# Reading an Antibody Interface on Rpo11

The surface covered here is a patch of beta strands with an exposed tyrosine and several hydrophobic side chains, flanked by a helix on one side and a charged loop on the other. It belongs to Rpo11, a DNA-directed RNA polymerase subunit from Candidatus Micrarchaeum sp. The binder is an antibody Fv with a heavy chain (HC) and a light chain (LC). Structures and binding outcomes alike are computed, not measured, and may be mistaken.

Target sequence: MELNFKKDESKELMIEFDTGDLTLPDLIADRLNKNGDVSFAGVYKEHPEIGKPMLVIKTEKKKAREVLQKALEDIEGECEEMKDKLDKLQKRSK

Starting binder sequence: VH: EVQLQQSGPELVKPGASVKMSCKASGYTFTDYYIHWNKQSHGKSLEWIGYIDTEDGSKGYNHKFKGKATLTVDKSSSTAYMDVRTLTSEDSAVYYCGREEGGALDYWGQGTTLTVSS VL: DVLMTQTPLSLPVSLGDQASISCRSSQTVDENSWSNTLEWYLQKPGQSPKLLIYKVSNRFSGVPDRFSGSGSGTDFTLKISRVEAEDLGVYYCFQNYYGIATFGGGTKLEIK

Backbone model:
């Protein structure tokens, strides 16, 4: 997966994903929208059918990169929690 | 011909929710974003959000996050907007519009929502 | 947030006058972008808004050539060379910034 930072400013990020799959950028946008400092988080394509998705992030006070990093850490933590529960199920079955 | 037909007027009580519709015809529904806009009586237009009609991806004006929810039904070429926890401040005409090249080139006729006790 | 400021708020005219409406955005428009565009709409009394001008200066299909849009950067103007009765209503500038849409406050064109 390759990312193109079309805009990288203190309170605004625009990140183009090199795939047409919106699953990951939409998940990130959904997480970002739970943060009260985020004034906008959404995925946009110039051409809904064939364009590359652009994740657009705007923040009010905090740096957009820091807010994005926090959202990614939260997603990672949820994945680790699920992996831990799966590991416990495997030990129980033995 | 391109047409966006919105659902009829709604009269509801405070605290309720309403789901209004925007049915598209005359074009390939999944090729264009749908935007929703609010206009309180005598006031300017105010943008609510957009929805990608192909996969349901959406972006909201911060003012309407948690208040409005946008969905689509591709099989019926219909976009929906749910507005929850209604107050008198939600009384307005609501418009859907099709985005083509950045512009809202075709608009629905509007749905009038009246919230009164 | 993108802020769009229109002036004047009300523009009384006589039929046949030239009219000029200004719009200023807090966000620079890129007229060569499909994702950062500026438009003008007319909302006649009792009607839905209708597209007049897209991408700063392009007239939408069926819009008379007495309407013209111009501007660059953050400052934009809609001009009507000879106002007719069907031109009365509220004019809105609008910016689409990578899906983030913002309307100006509107300018009411009315008979004085």
């Amino acid at each position: 997966m390759e990312l193109n930072f079309k805009k990288d400013e203190s309170k605004e990020l625009m990140i183009e994903f090199d795939t047409g799959d919106l699953t990951l950028p939409d998940l990130i946008a959904d997480r970002l929208n739970k943060n009260g400092d985020v004034s906008f988080a959404g995925v946009y394509k110039e051409h809904p059918e064939i364009g590359k998705p652009m994740l657009v992030i705007k923040t009010e006070k905090k740096k957009a990169r820091e807010v994005l990093q926090k959202a990614l850490e939260d997603i990672e933590g949820e994945c680790e929690e699920m992996k831990d529960k799966l590991d416990k199920l495997q030990k129980r079955s033995k | 011909e391109v047409q966006l037909q919105q659902s009829g007027p709604e009269l509801v009580k405070p605290g309720a929710s309403v789901k209004m519709s925007c049915k598209a015809s005359g074009y390939t529904f999944t090729d264009y974003y749908i935007h929703w806009n609010k206009q309180s009586h005598g006031k300017s237009l105010e943008w609510i959000g957009y929805i990608d009609t192909e996969d349901g991806s959406k972006g909201y004006n911060h003012k309407f996050k948690g208040k409005a929810t946008l969905t689509v039904d591709k099989s019926s070429s219909t976009a929906y907007m749910d507005v929850r926890t209604l107050t008198s401040e939600d009384s307005a005409v609501y418009y859907c519009g099709r985005e083509e090249g950045g512009a809202l080139d075709y608009w629905g006729q509007g749905t009038t929502l009246t919230v009164s006790s | 947030d993108v802020l769009m400021t229109q002036t004047p708020l009300s523009l009384p005219v006589s039929l046949g006058d030239q009219a000029s409406i200004s719009c200023r955005s807090s966000q620079t428009v890129d007229e060569n972008s499909w994702s950062n565009t500026l438009e003008w709409y007319l909302q006649k009394p009792g009607q839905s808004p209708k597209l007049l001008i897209y991408k700063v200066s392009n007239r939408f299909s069926g819009v008379p050539d007495r309407f013209s849009g111009s501007g660059s950067g953050t400052d934009f103007t809609l001009k009507i060379s000879r106002v007719e009765a069907e031109d009365l209503g509220v004019y809105y500038c609008f910016q689409n910034y990578y899906g983030i849409a913002t309307f100006g406050g509107g300018t009411k064109l009315e008979i004085k």

Numbering runs sequentially along each chain. In the starting model, HC Tyr33 and Tyr50 pack around target Tyr44, and HC Ser57 and Asp55 face the helix residues Asp26 and Leu22. LC Tyr97, Tyr98 and Ile100 cover the strands at Glu12, Met14 and Phe40. Each design below changes the parent sequence, meaning the best design so far.

## 1. HC D52N

Problem: HC Asp52, in CDR-H2, only grazes target Leu22 and Lys45. Does D52N improve binding, or is it a liability?

Solution: It improves binding, by a large predicted margin, and becomes the parent sequence. Asn52 now packs against target Pro48, and neighboring HC Glu54 settles on Glu49. A neutral amide probably rests more easily against proline than a charged carboxylate does.

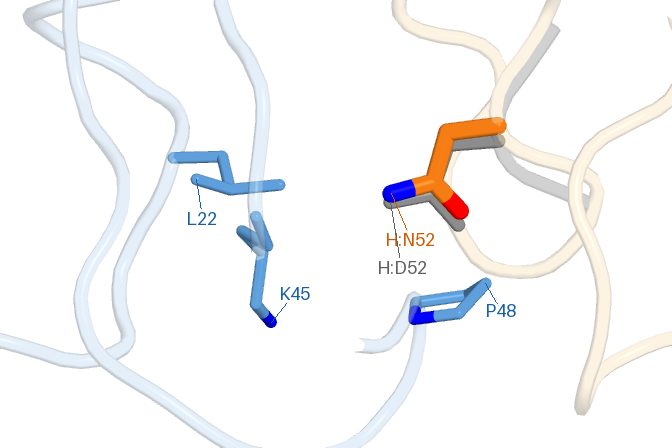
Close-up of HC D52N near target Leu22, Lys45 and Pro48, with the old side chain gray, the new one orange and the target's residues blue. Here and below, any dashes link polar atoms that lie close in one sampled model; only those that persist from model to model count as bonds in the text.

## 2. HC N52Y with LC Y98F

Problem: HC Asn52 packs on target Pro48, while LC Tyr98, in CDR-L3, packs on Met14. Gain, loss or no change from N52Y and Y98F together?

Solution: Loss, and a large one by prediction; the parent sequence stays. The model finds no reliable placement for either new side chain, so there are no contacts to explain the drop. The pair alone cannot show which mutation is responsible.

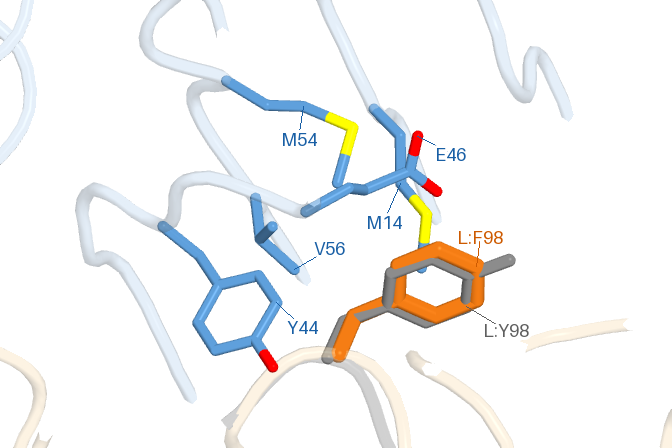
Close-up of LC Y98F near target Met14, Tyr44, Glu46, Met54 and Val56.

## 3. HC S57E with LC Y98Q

Problem: HC Ser57, in CDR-H2, lightly touches target Leu22, Asp26 and Val43, and LC Tyr98 packs on Met14. If S57E and Y98Q were the only differences from the parent sequence, would binding remain the same?

Solution: No, it would be expected to decrease sharply, so the parent sequence is kept. Again the model cannot place the new side chains with confidence. Glu57 would bring negative charge toward Asp26, and Gln98 would give up an aromatic ring beside Met14; either could contribute.

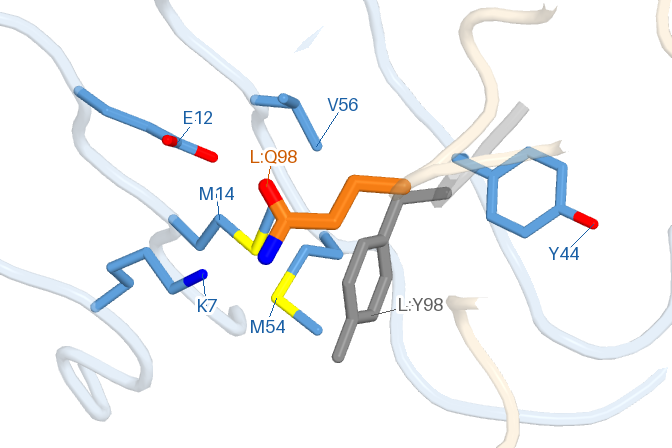
Close-up of LC Y98Q, laid onto the earlier design's pose, near target Lys7, Glu12, Met14, Tyr44, Met54 and Val56.

## 4. HC D31F with LC Y97K

Problem: HC Asp31, in CDR-H1, sits near target Glu49, a like charge. LC Tyr97, in CDR-L3, hydrogen-bonds to Lys7 and Glu12 and packs on Glu12 and Met14. I would like to ask, if you don't mind, whether D31F with Y97K is bad news for binding.

Solution: Yes, it's bad news: predicted binding is worse, and the parent sequence stands. Phe31 packs on Glu49, but Lys97 keeps only the Met14 packing and sits near Lys7, another positive charge. That repulsion and the lost hydrogen bonds may outweigh any relief at position 31, though the two mutations are not separated.

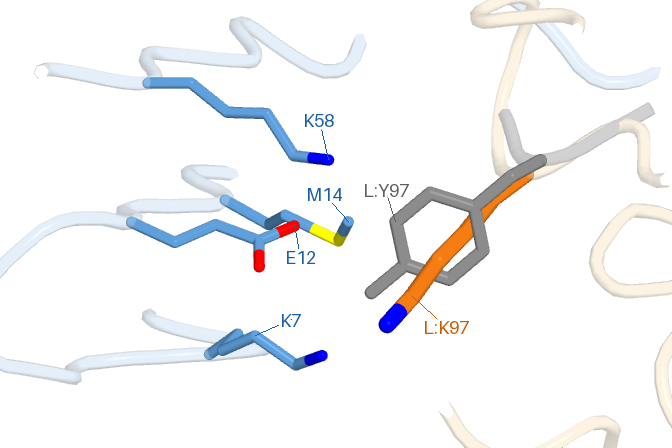
Close-up of LC Y97K near target Lys7, Glu12, Met14 and Lys58.

## 5. LC S35L with LC Y97L

Problem: LC Ser35, in CDR-L1, just brushes target Tyr44, and LC Tyr97 makes its hydrogen bonds to Lys7 and Glu12. Can the S35L and Y97L variant out-bind the parent sequence?

Solution: No, it falls far short in the prediction, and the parent sequence remains. Leu35 packs on Tyr44 and Glu46, Leu97 holds Met14, and LC Tyr98 and Ile100 pick up Met54 and Lys58. Extra greasy contact does not rescue the pair, perhaps because leucine cannot replace the hydrogen bonds of Tyr97.

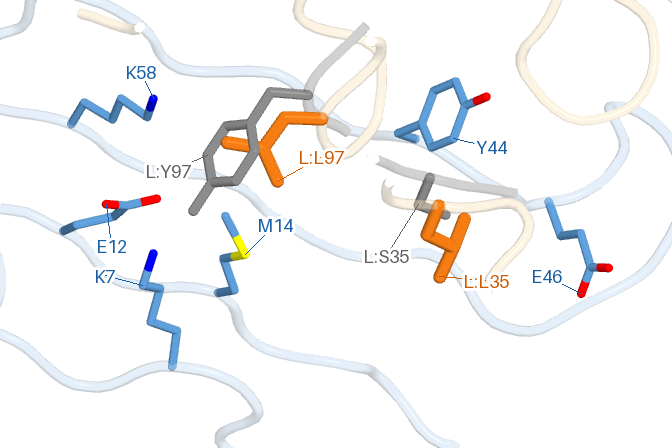
Close-up of LC Y97L and LC S35L near target Lys7, Glu12, Met14, Tyr44, Glu46 and Lys58.

## 6. LC Y98F

Problem: LC Tyr98 packs on target Met14 and makes no hydrogen bond there. Describe the binding consequence of Y98F, now on its own.

Solution: Improvement, a plain one by prediction, and Phe98 joins the parent sequence. Phe98 still packs on Met14, LC Ile100 gains Lys58, and HC Glu99 loses its packing on Tyr44. Dropping a hydroxyl that has no visible partner likely suits this hydrophobic spot. The result also hints that N52Y, not Y98F, is the trouble in design 2.

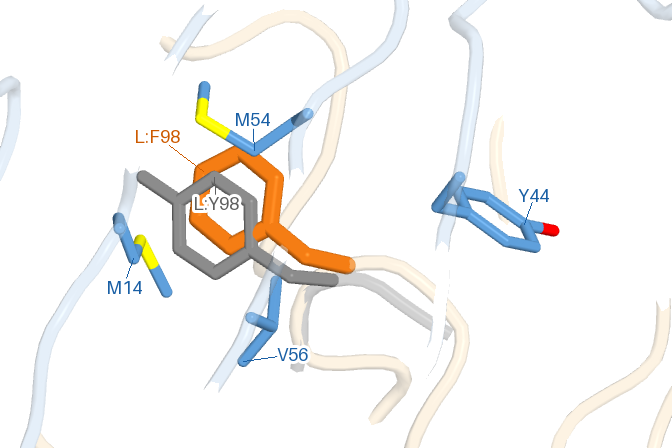
Close-up of LC Y98F near target Met14, Tyr44, Met54 and Val56.

## 7. HC Y50W with HC D55S

Problem: HC Tyr50, in CDR-H2, packs on target Phe40 and Tyr44 and hydrogen-bonds to the backbone of Val43. HC Asp55 packs on Leu22. Do Y50W and D55S improve binding, or are they a liability?

Solution: They improve it together, clearly so in the prediction, and both enter the parent sequence. Trp50 keeps both aromatic neighbors but loses the Val43 hydrogen bond; Ser55 keeps Leu22; LC Asn96 gains a hydrogen bond to Tyr44. A broader ring at 50 and one less negative charge near Asp26 may both help, but their shares are unknown.

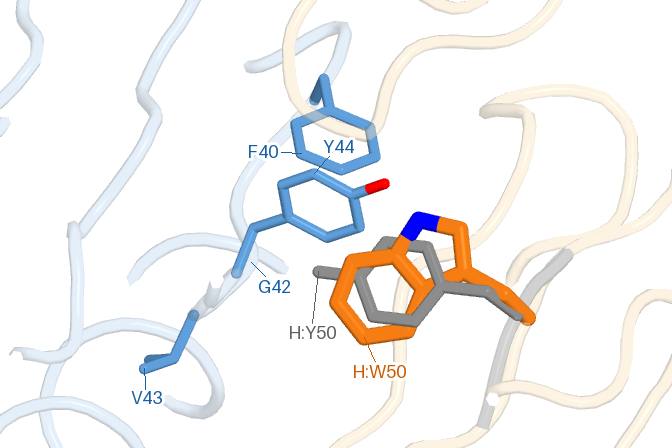
Close-up of HC Y50W near target Phe40, Gly42, Val43 and Tyr44.

## 8. HC S57Q with LC S35G

Problem: HC Ser57 now hydrogen-bonds to target Asp26, and LC Ser35 still brushes Tyr44. Gain, loss or no change from S57Q and S35G?

Solution: Loss, a plain one by prediction; the parent sequence is unchanged. Gln57 packs on Leu22 and Asp26 without the hydrogen bond, Gly35 has no steady contact, and the bond from LC Asn96 to Tyr44 disappears. The lost polar contacts are a likely cause, but the pair leaves the blame shared.

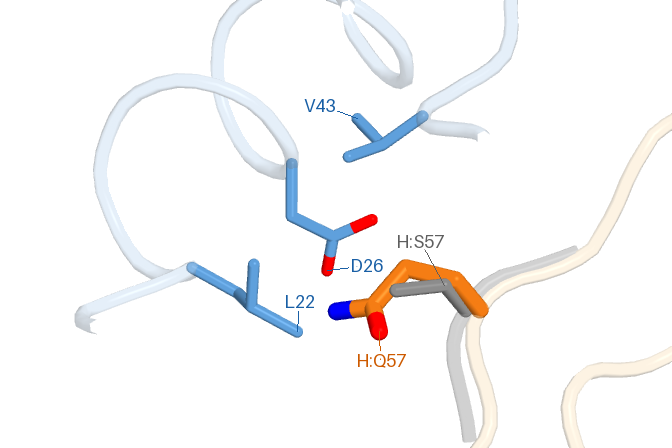
Close-up of HC S57Q near target Leu22, Asp26 and Val43.

## 9. HC Y33D

Problem: HC Tyr33, in CDR-H1, packs on target Tyr44 and Pro48 and hydrogen-bonds to the backbone of Lys45. If Y33D were the only difference from the parent sequence, would binding remain the same?

Solution: No, it would decrease greatly, according to the prediction, so Tyr33 stays. Asp33 has no dependable modelled position. A small, charged side chain probably cannot replace an aromatic ring between Tyr44 and Pro48.

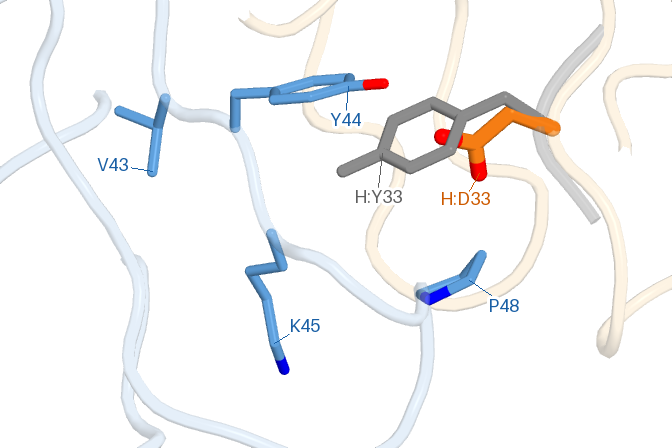
Close-up of HC Y33D, laid onto the earlier design's pose, near target Val43, Tyr44, Lys45 and Pro48.

## 10. HC D31Y

Problem: HC Asp31 packs on target His47 but lies near the like-charged Glu49. I would like to ask, if you don't mind, whether D31Y is bad news for binding.

Solution: No, neither good nor bad: predicted binding is about the same, and the parent sequence keeps Asp31. Tyr31 packs on Glu49 and loses His47. Relief from like charge may simply be offset by that lost contact.

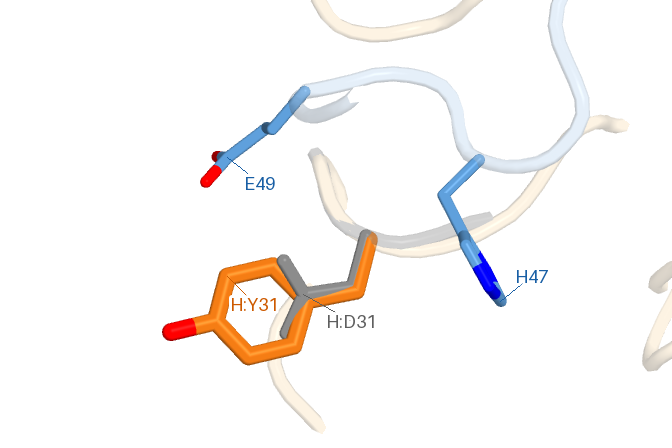
Close-up of HC D31Y near target His47 and Glu49.

## 11. LC S35W with LC I100Y

Problem: LC Ser35 barely meets target Tyr44, while LC Ile100, in CDR-L3, packs on Phe40, Val56 and Lys58. Can the S35W and I100Y variant out-bind the parent sequence?

Solution: No, it falls short by a wide predicted margin, and the parent sequence holds. Trp35 packs on Met54 and LC Phe98 reaches Val56, but Tyr100 keeps only Phe40. Larger rings may fit this crowded area poorly, though neither mutation is tested alone.

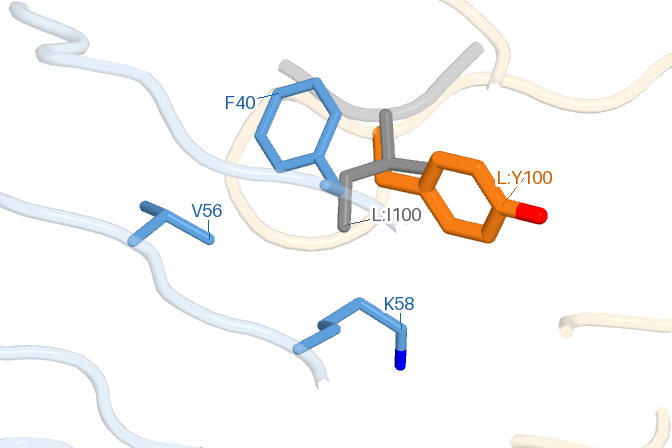
Close-up of LC I100Y near target Phe40, Val56 and Lys58.

## 12. HC S57D

Problem: HC Ser57 hydrogen-bonds to target Asp26. Describe the binding consequence of S57D.

Solution: Decline, plain in the prediction, so Ser57 stays in the parent sequence. Asp57 loses the hydrogen bond and sits beside Asp26, where two negative charges likely repel.

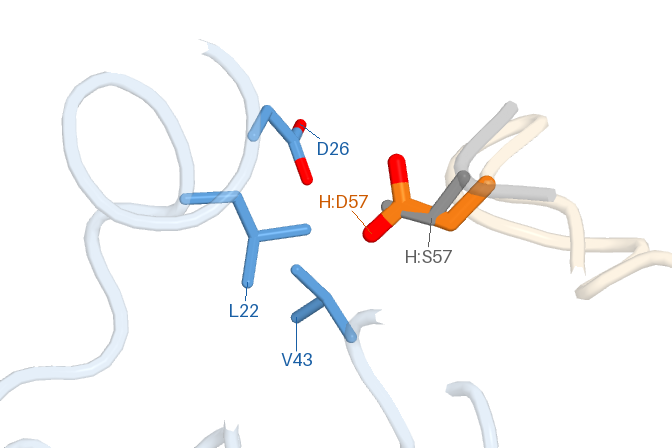
Close-up of HC S57D near target Leu22, Asp26 and Val43.

## 13. LC S35Q

Problem: LC Ser35 makes only slight contact with target Tyr44. Does S35Q improve binding, or is it a liability?

Solution: It's a liability, with plainly weaker predicted binding; the parent sequence is retained. Gln35 merely grazes Met54. Neighboring LC Trp34 gains a hydrogen bond to Glu46 but loses its packing on Met54, so the longer side chain may be disturbing a useful neighbor.

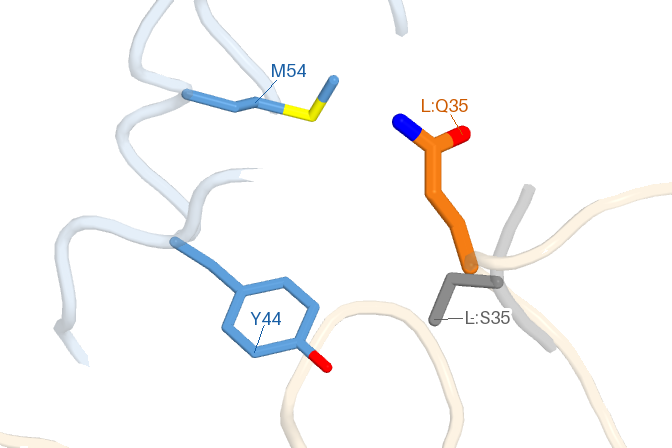
Close-up of LC S35Q near target Tyr44 and Met54.

## 14. HC E99I

Problem: HC Glu99, in CDR-H3, hydrogen-bonds to target Tyr44. Gain, loss or no change from E99I?

Solution: Loss, and a large one by prediction; Glu99 remains in the parent sequence. Ile99 has no lasting contact with the target, and LC Trp34 lets go of Met54. Isoleucine's side chain cannot hydrogen-bond, which probably explains much of the drop.

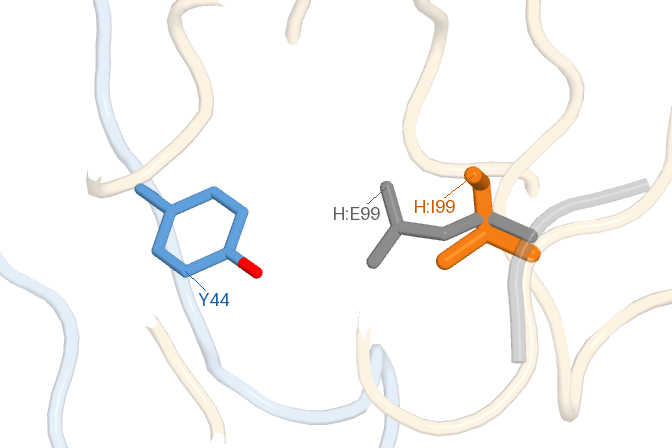
Close-up of HC E99I near target Tyr44.

## 15. HC Y33S

Problem: HC Tyr33 packs on target Tyr44 and Pro48 and bonds to the Lys45 backbone. If Y33S were the only difference from the parent sequence, would binding remain the same?

Solution: No, a large decrease is predicted, and the parent sequence stays. Ser33 scarcely reaches Pro48. It is polar but uncharged, so lost size and aromaticity seem enough to hurt.

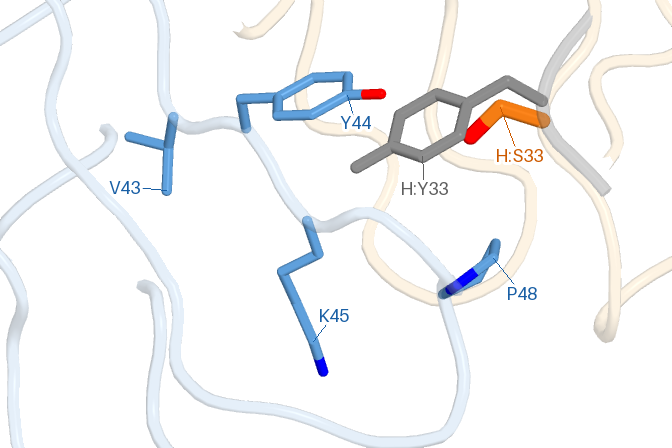
Close-up of HC Y33S near target Val43, Tyr44, Lys45 and Pro48.

## 16. LC G99D

Problem: LC Gly99, in CDR-L3, lightly touches target Phe40 and Tyr44. I would like to ask, if you don't mind, whether G99D is bad news for binding.

Solution: Yes, it's very bad news in the prediction, and the parent sequence keeps Gly99. Asp99 cannot be placed reliably, so the contacts offer no direct explanation. Added bulk and charge beside two aromatic residues may be poorly tolerated.

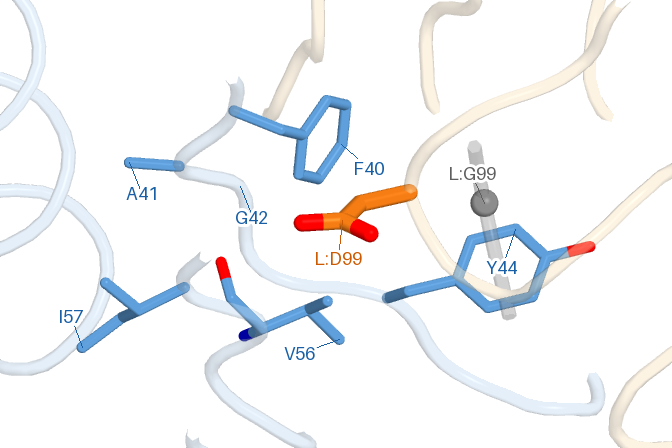
Close-up of LC G99D, laid onto the earlier design's pose, near target Phe40, Ala41, Gly42, Tyr44, Val56 and Ile57.

## 17. HC S55T with HC S57L

Problem: HC Ser55 packs on target Leu22, and HC Ser57 hydrogen-bonds to Asp26. Can the S55T and S57L variant out-bind the parent sequence?

Solution: No, it falls short, with plainly worse predicted binding. Thr55 keeps Leu22, and Leu57 packs on Leu22, Asp26 and Val43, but the Asp26 hydrogen bond is gone, as is one from HC Thr30 to Glu49. Added packing may not repay those polar losses; the pair does not divide the blame.

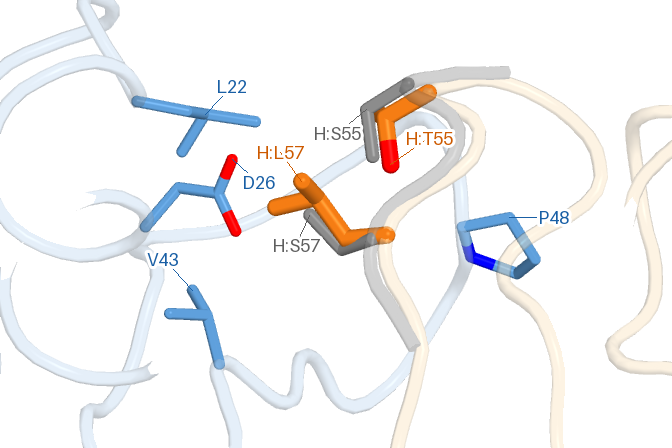
Close-up of HC S57L and HC S55T near target Leu22, Asp26, Val43 and Pro48.

## The final sequence

The best design is the parent sequence set in design 7. It carries HC D52N, Y50W and D55S with LC Y98F, and is predicted to bind far better than the start.

Final binder sequence: VH: EVQLQQSGPELVKPGASVKMSCKASGYTFTDYYIHWNKQSHGKSLEWIGWINTESGSKGYNHKFKGKATLTVDKSSSTAYMDVRTLTSEDSAVYYCGREEGGALDYWGQGTTLTVSS VL: DVLMTQTPLSLPVSLGDQASISCRSSQTVDENSWSNTLEWYLQKPGQSPKLLIYKVSNRFSGVPDRFSGSGSGTDFTLKISRVEAEDLGVYYCFQNYFGIATFGGGTKLEIK

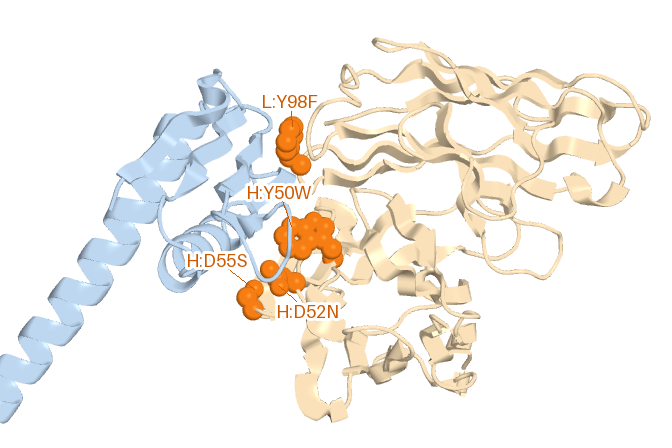
The whole final complex, with the target pale blue, the binder pale orange and the side chains that differ from the start as orange spheres.

## What this target wants from a binder

The predictions favor an aromatic center around target Tyr44. HC Tyr33 looks essential, since both Asp and Ser fail there, and HC Glu99 appears to matter for its hydrogen bond to Tyr44. Trp at HC 50 is favored only as part of a pair with Ser55.

Beside the helix, HC 57 favors a small, neutral, polar Ser. Asp alone is worse, and Glu, Gln and Leu all accompany losses in pairs. At HC 52, Asn is favored over Asp, while Tyr is suspect.

Against the strands, LC 98 favors Phe next to Met14 and Met54. LC Tyr97 seems valuable for pairing hydrogen bonds with packing, and LC Ile100 for its hydrophobic reach, but their replacements are tested only in pairs. LC 35 is best left as Ser and LC 99 as Gly. HC 31 is more forgiving, at least toward Tyr.

The things to avoid are negative charge near Asp26, positive charge near Lys7, and extra hydrophobic bulk bought at the price of a hydrogen bond.